Client: My target is a YraN family protein from Gleimia hominis: MKRTCYALGRAGEDAAANYLRDTLGWRILERNYKRKHCELDIVADDGTQLVVVEVRTRRGSTCGTALESVTEAKLNRLHRGAHQWRCERGVNRGYRVDLLTVSVRGSRADLQLHRGIV

My starting binder is an antibody Fv: VH: QVQLQQPGTELVNPGASLKMSCKTSGYTFTNFPMHWVKQTPGQGLEWIGAIDPLNGKTSYSQKFKGKATLTTDTSSSTAYMQLSSLTSEDSAVYYCARRLGTGLGYWGQGTSVTVSS VL: QIVLTQSPSSLAVSVGEKVTLSCKSSQSLIDDYNNDNYFAWYQQKSGRSPKLLLHWGSERFSGVPDRFTGSGSGTDFTLTISSVKAEDLAVYYCQQSYDDPSTFGGGTKLEIK

The predicted pose of the binder on its target:
Amino acid sequence: MKRTCYALGRAGEDAAANYLRDTLGWRILERNYKRKHCELDIVADDGTQLVVVEVRTRRGSTCGTALESVTEAKLNRLHRGAHQWRCERGVNRGYRVDLLTVSVRGSRADLQLHRGIV
Amino acid sequence: QVQLQQPGTELVNPGASLKMSCKTSGYTFTNFPMHWVKQTPGQGLEWIGAIDPLNGKTSYSQKFKGKATLTTDTSSSTAYMQLSSLTSEDSAVYYCARRLGTGLGYWGQGTSVTVSS
Amino acid sequence: QIVLTQSPSSLAVSVGEKVTLSCKSSQSLIDDYNNDNYFAWYQQKSGRSPKLLLHWGSERFSGVPDRFTGSGSGTDFTLTISSVKAEDLAVYYCQQSYDDPSTFGGGTKLEIK
């Protein structure tokens, strides 16, 4: 069960990237940007703005309780990571933070975008 | 399947106001701004503005500030545009549209507005 | 605001011919980081709403036939129809989404002989 949730998490991030690219028409600029003290799941462009996408994957009753909201501490780390990513890549554009939840039941996945969670 | 439904025709008197609807289905309404576009035979396509149904924030082309007012009703997944102080120059087809990438991927069928002169 | 200039304003061609349509922007529509173009092409048939053909400059929207291709970058964009069909009778518009307000070109009317 726990190992299935970790494997599901990677599959969930793949599903998230495919949804953003194939269903929403976004460009994926980077995935799994990791630095000391920050991590960005997906950096994308929605056609007008840069978007940092936090991906949360859960299986219904089998994966335990996921956080229902993104904490202030997590948001601060996302903003730090976005700032660092922009500096490293030479990007001078503004951005927003979105949450993309991936809920897996059996062979199906339901994706829900929560835009602008600040 | 994404659908945007608009009323087909509106005939209105000069000086009146008109509120037109764009009823959506097939996607999460609050996830995407709604765009509005005016089309006239002589001026082609003109972007009017957009409204973010998540927070109610609007952006307008300068030409349409004071003319158009964009609102939403999230409980019915419906966007609205109100045109004020109608003149014959407001006679046009008005579209609602939802973005996909850098373009407007889904369009209503348009509301044809005729302002009697 | 950004001005898009389309040319020609109209043209007539026979079925099977190759057509190129131009759209020129008053400023670059390109992202410095990714070289992506904030640009789209539309087809509008009489009595119908516009239909997205290409976005990101040259990426076809789902269901758009392969005979429609986009090229160009920055300020100069071209829509090519490799072998025109009778159903391609329409007005073609370009649009930029680089800056607010978003703007459209004046359109190119394609007629089929």

Where do they meet?

Consultant: Mainly at the target's loops around Gly25 and Gly47 and the neighbouring strands. I mark heavy and light chain residues H: and L:, leave target residues unprefixed, and number sequentially along each chain. The light chain faces Arg27, Asp45 and Arg93, while the heavy chain reaches Leu24, Thr48 and Arg115. All structures and outcomes here are computed, not measured, so real binding may differ.

Client: Tell me what L:Y38L does to affinity.

Consultant: It lowers predicted affinity sharply. In CDR-L1, L:Tyr38 hydrogen-bonds to Asp45 and Arg93 and lies against Gly47. Leucine cannot make those bonds, which may be why no reliable pose emerges. Tyrosine stays.

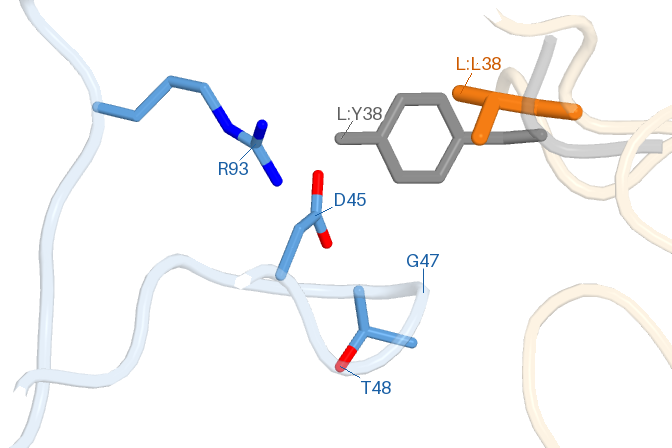
L:Y38L near Asp45, Gly47 and Arg93, with the old side chain gray, the new one orange and target residues blue. Each close-up shows one of several predicted models, with close polar atoms joined by dashes; the discussion ignores those that don't recur across predictions.

Client: Is L:D36L likely to harm binding?

Consultant: No, it is predicted to help, giving the best design so far. L:Asp36 forms a salt bridge with Arg27; leucine still rests on Arg27 and also touches Asp45. Removing a negative charge near Asp45 may outweigh the lost bridge.

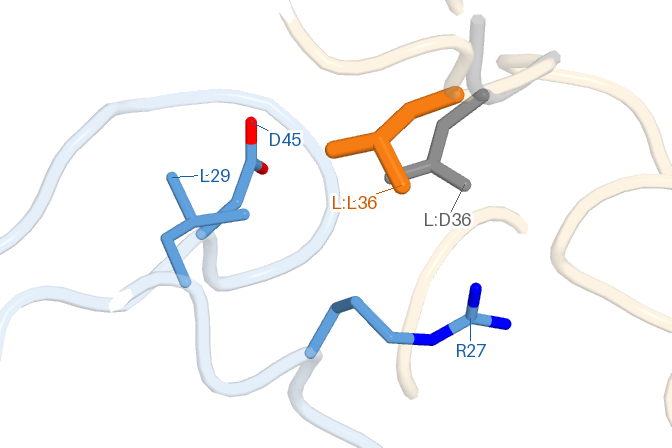
L:D36L beside Arg27, Leu29 and Asp45.

Client: Does a design with H:G105A, L:N34D and L:P101A gain or lose affinity?

Consultant: It is predicted to lose heavily, so all three are dropped. Only L:Asn34 has a steady contact beforehand, with Leu29. The variant cannot be placed reliably, and no single substitution can be blamed.

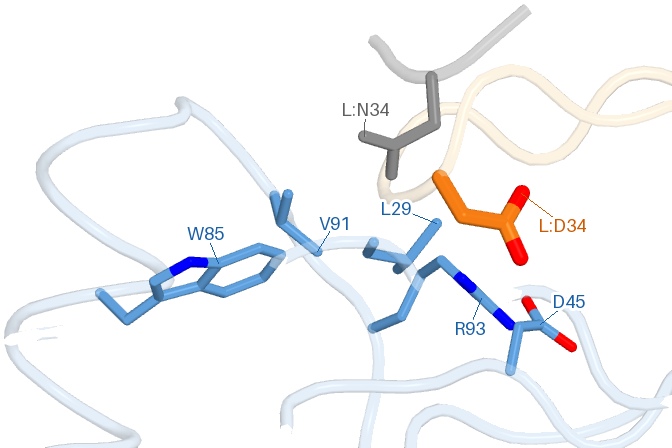
L:N34D laid onto the earlier pose, near Leu29, Asp45 and Arg93.

Client: What does H:R99W do to affinity?

Consultant: It lowers modelled affinity, so arginine stays. In CDR-H3, H:Arg99 forms a salt bridge with Asp46 and hydrogen-bonds to its backbone. Tryptophan keeps only the Thr48 contact, and its bulk may explain why H:Thr102 also leaves Gly47.

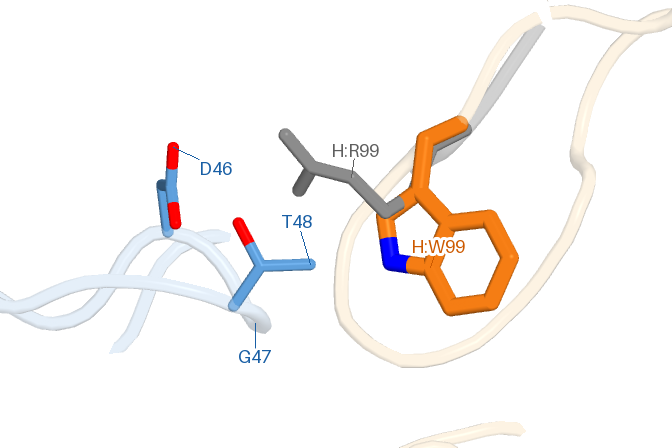
H:R99W beside Asp46, Gly47 and Thr48.

Client: Is L:W56D likely to be harmful?

Consultant: Yes, the predicted harm is large, and it is rejected. In CDR-L2, L:Trp56 spreads across Trp26, Arg27, Asp45 and Gly47 and hydrogen-bonds to the Gly25 backbone. Aspartate holds no lasting contact and the binder sits differently, suggesting that the ring is an anchor.

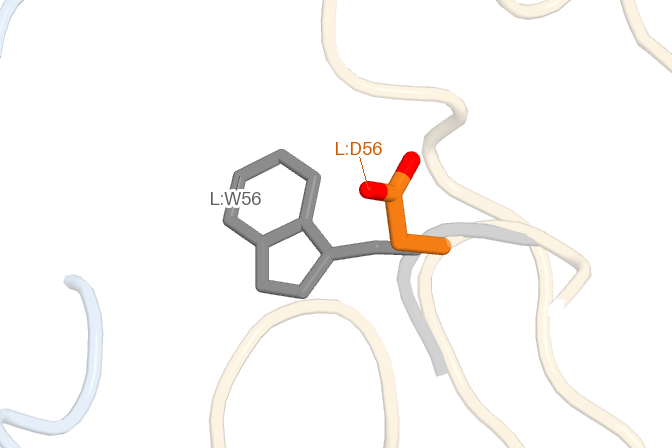
L:W56D with the old binder laid onto the new pose, and no target residue near enough to draw.

Client: Tell me whether the L:Y33F design gains or loses affinity.

Consultant: Neither; predicted affinity is about unchanged, and tyrosine stays. Both rings lean on Arg89, and phenylalanine adds Val91, so the hydroxyl seems dispensable.

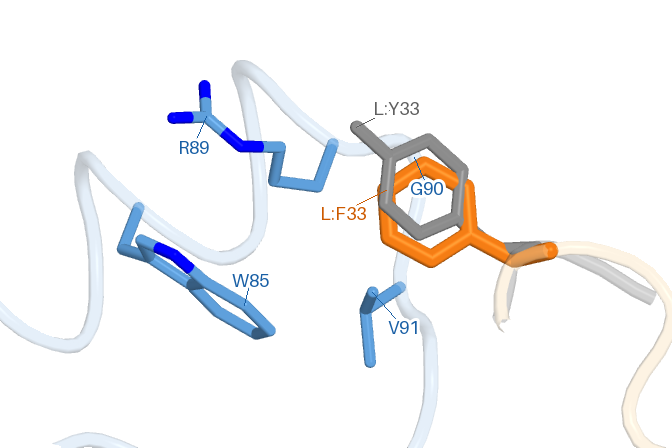
L:Y33F near Trp85, Arg89 and Val91.

Client: Tell me what H:L100H does to affinity.

Consultant: It raises predicted affinity greatly, making this the best design so far. Histidine keeps leucine's contacts with Leu24 and Gly25 and adds a hydrogen bond to the Thr23 backbone. Elsewhere, H:Thr30 gains a bond to Gln112 and H:Asn31 gains bonds to Tyr19 and the Leu111 backbone, although H:Arg99 lets go of Asp46. A ring that both packs and hydrogen-bonds seems to suit this helix end.

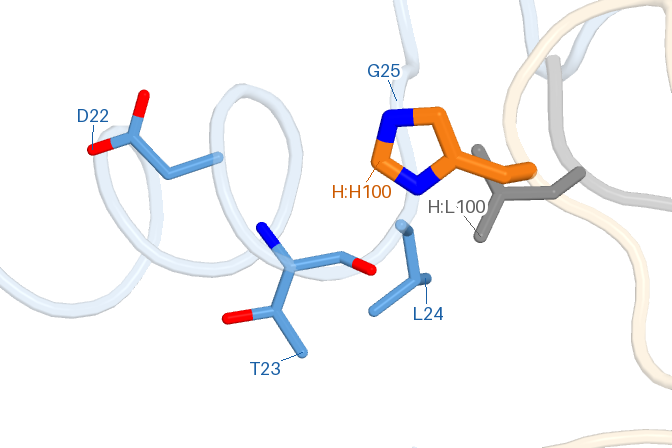
H:L100H beside Thr23, Leu24 and Gly25.

Client: Is L:S97D likely to hurt binding?

Consultant: Yes, it is expected to hurt badly, so serine stays. In CDR-L3, L:Ser97 hydrogen-bonds to the Gly47 backbone. Aspartate only grazes Gly47 and Thr48, the pose shifts, and the new H:Thr30 and H:Asn31 bonds disappear. This spot probably favors a small hydrogen-bond donor.

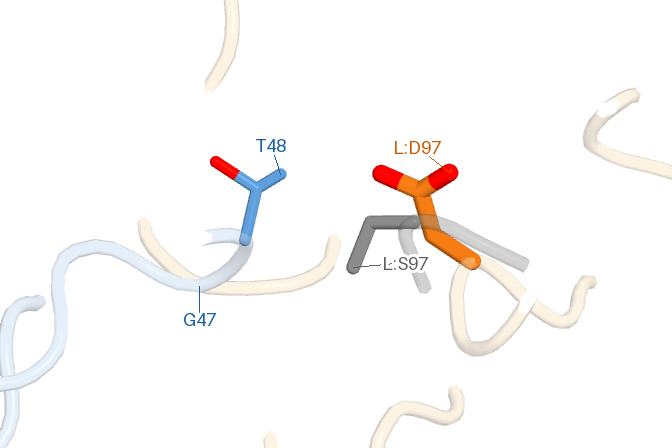
L:S97D beside Gly47 and Thr48.

Client: Does the H:L54N design gain or lose affinity?

Consultant: Neither, by prediction, and it is not kept. This CDR-H2 position trades packing against His114 for a hydrogen bond to the Arg115 backbone. Nearby gains and losses appear to cancel.

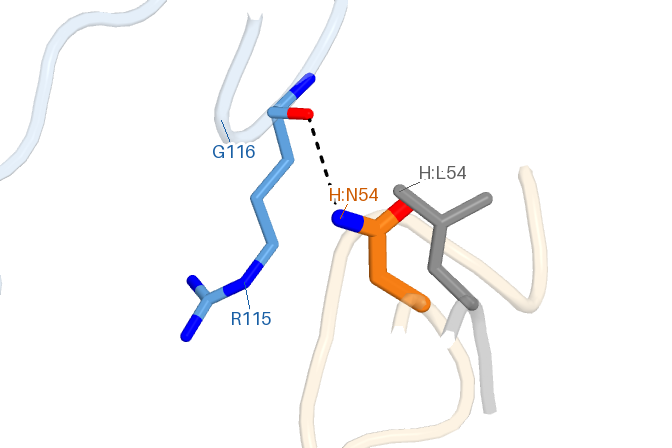
H:L54N near Arg115 and Gly116, with the old binder laid onto the new pose.

Client: What do H:F32L, H:L54F and L:D31L together do to affinity?

Consultant: They raise computed affinity, giving the best design so far. H:Leu32 keeps the Leu24 contact, H:Phe54 keeps His114, and L:Leu31 rests against Arg93, where aspartate has no steady contact in the preceding best design. Better nonpolar packing is plausible, but the credit cannot be divided.

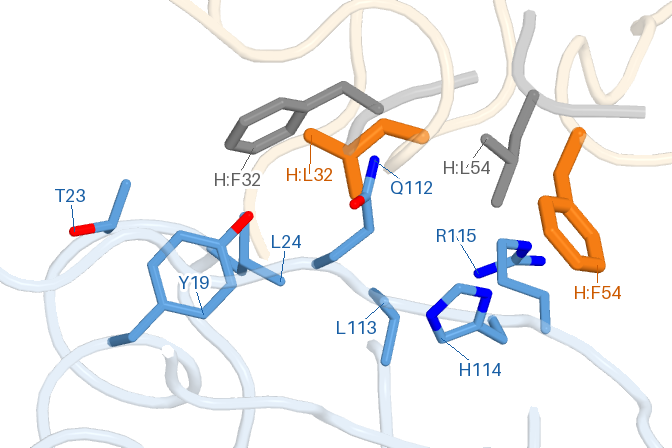
H:L54F and H:F32L near Leu24, His114 and Arg115.

Client: Are H:T28S, L:L36V and L:Y38L together likely to be harmful?

Consultant: Yes, a large loss is predicted, and none is kept. H:Ser28, like threonine, hardly reaches the target. L:Val36 only brushes Arg27, and L:Leu38 keeps Gly47 but loses Thr48 and the Asp45 hydrogen bond. Given its effect alone, L:Y38L is the leading suspect.

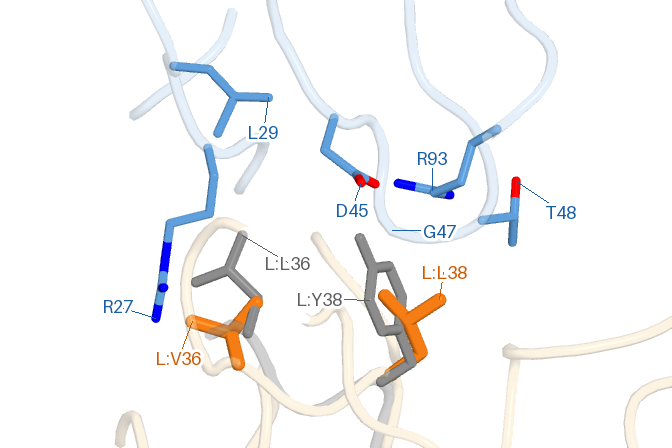
L:Y38L and L:L36V near Arg27, Asp45 and Gly47.

Client: Does a design with H:P33H, H:F54V and L:L31D gain or lose affinity?

Consultant: It loses predicted affinity and is set aside. H:His33 meets Arg115 as proline does, but H:Val54 gives up His114 and L:Asp31 scarcely reaches Arg93. Reduced packing may be responsible, though these effects are not separated.

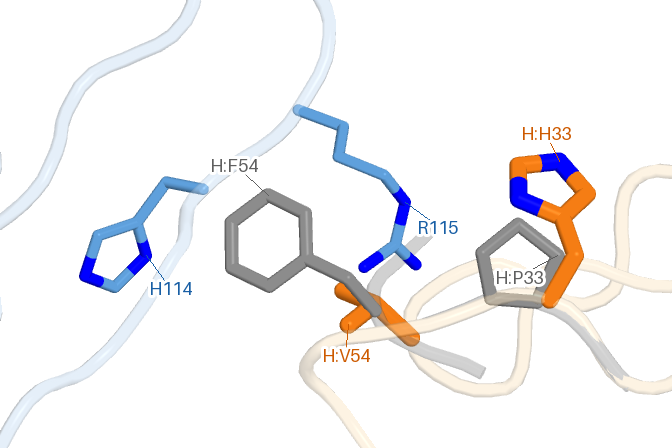
H:F54V and H:P33H beside His114 and Arg115.

Client: Tell me what H:R98N does to affinity.

Consultant: It leaves modelled affinity about unchanged, and arginine stays. Asparagine loses the hydrogen bond from H:Arg98 to the Thr23 backbone, but new heavy chain contacts with Gln112 and Arg115 may compensate.

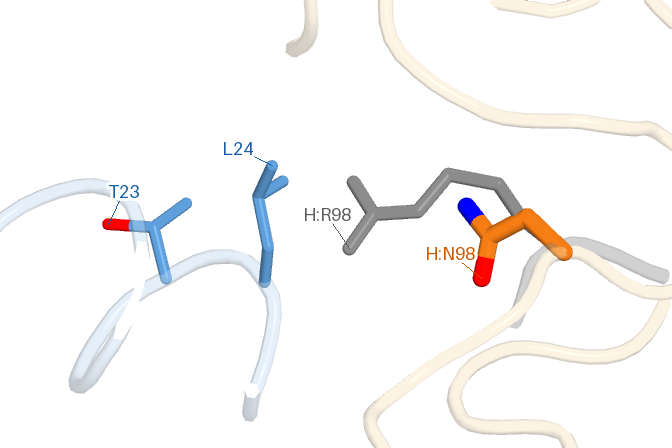
H:R98N near Thr23 and Leu24.

Client: Is H:G101R likely to harm binding?

Consultant: Yes, severely, according to the prediction, so glycine stays. H:Gly101 makes a backbone-to-backbone hydrogen bond with Leu24. With arginine there is no dependable pose, perhaps because such a close approach leaves no room for a long side chain.

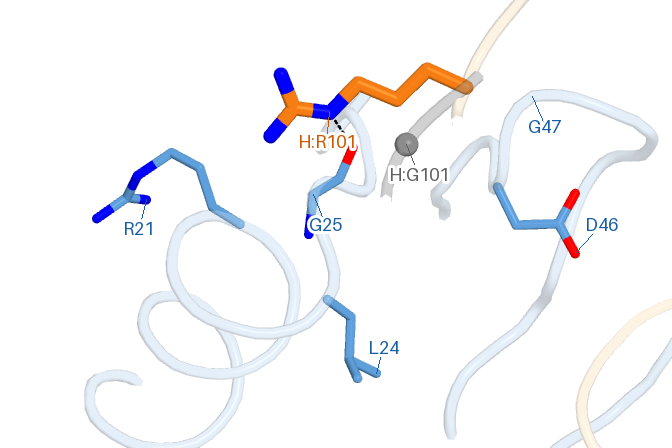
H:G101R near Leu24, Gly25 and Asp46.

Client: Does combining L:N34G, L:Y38D and L:Y98D gain or lose affinity?

Consultant: It loses much predicted affinity and is dropped. L:Asn34 and L:Tyr98 have only marginal contacts to lose. L:Asp38 gives up tyrosine's hydrogen bond and packing, and brings an acid toward Asp45. That is a likely cause, though the substitutions come together.

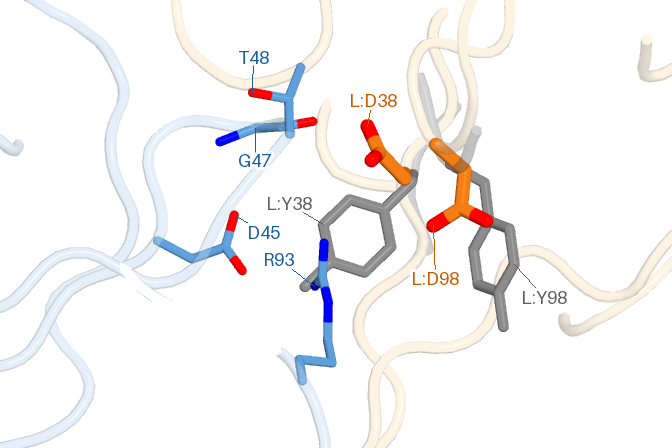
L:Y38D and L:Y98D near Asp45, Gly47 and Arg93.

Client: What do H:F54W, L:N34T and L:S97F do to affinity?

Consultant: They lower expected affinity steeply and are not carried forward. H:Trp54 keeps His114 and adds Arg115, L:Thr34 remains peripheral, and L:Phe97 loses serine's bond to the Gly47 backbone. That loss echoes L:S97D, but this design does not isolate it.

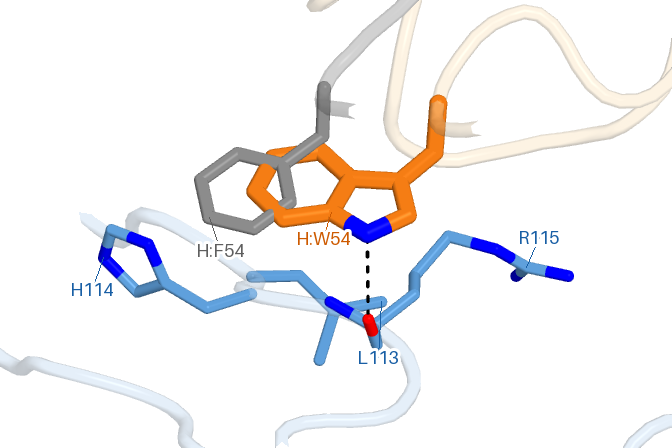
H:F54W beside Leu113, His114 and Arg115.

Client: Is L:Y98D alone likely to be harmful?

Consultant: No, it is predicted to be neutral, and tyrosine stays. L:Tyr98 merely skims Arg93, whereas aspartate forms a salt bridge and a backbone hydrogen bond with it. The contacts do not explain the lack of gain. The result does suggest that the earlier combination suffers from its other substitutions.

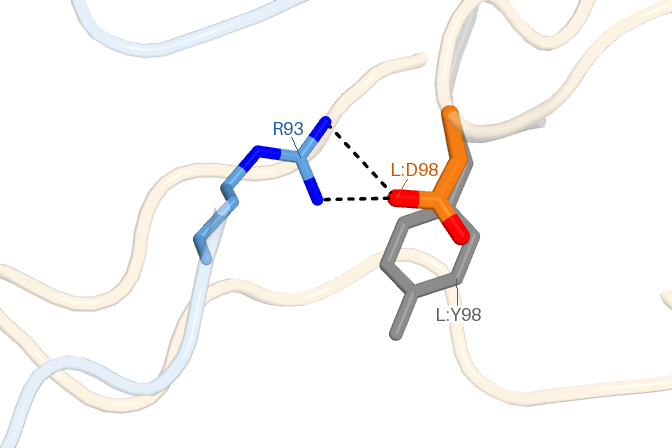
L:Y98D beside Arg93.

Client: Which design is best overall?

Consultant: The one carrying H:F32L, H:L54F, H:L100H, L:D31L and L:D36L. It is predicted to bind far better than the start, with a confidently modelled interface: VH: QVQLQQPGTELVNPGASLKMSCKTSGYTFTNLPMHWVKQTPGQGLEWIGAIDPFNGKTSYSQKFKGKATLTTDTSSSTAYMQLSSLTSEDSAVYYCARRHGTGLGYWGQGTSVTVSS VL: QIVLTQSPSSLAVSVGEKVTLSCKSSQSLILDYNNLNYFAWYQQKSGRSPKLLLHWGSERFSGVPDRFTGSGSGTDFTLTISSVKAEDLAVYYCQQSYDDPSTFGGGTKLEIK

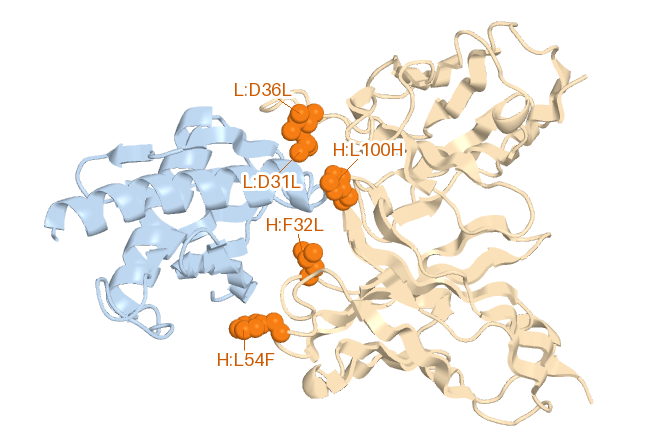
The final complex, with the target pale blue, the binder pale orange and side chains that differ from the start as orange spheres.

Client: What does this target want from a binder?

Consultant: The predictions favor a close fit to its loops, with hydrogen bonds to their backbone. Around Asp45 and Gly47, that means the aromatic L:Tyr38 and L:Trp56 and the small hydroxyl of L:Ser97. Along Thr23 to Gly25, it means H:Gly101 and a ring that can hydrogen-bond, H:His100. They also favor leucine over aspartate at L:36 and, as a group, the nonpolar H:Leu32, H:Phe54 and L:Leu31.

They argue against shrinking L:Tyr38 or L:Trp56, putting acids at L:38, L:56 or L:97, and adding bulk at H:99, H:101 or probably L:97. Although the site is rich in arginine, packing against Arg27 and Arg93 appears more useful than pairing them with aspartates.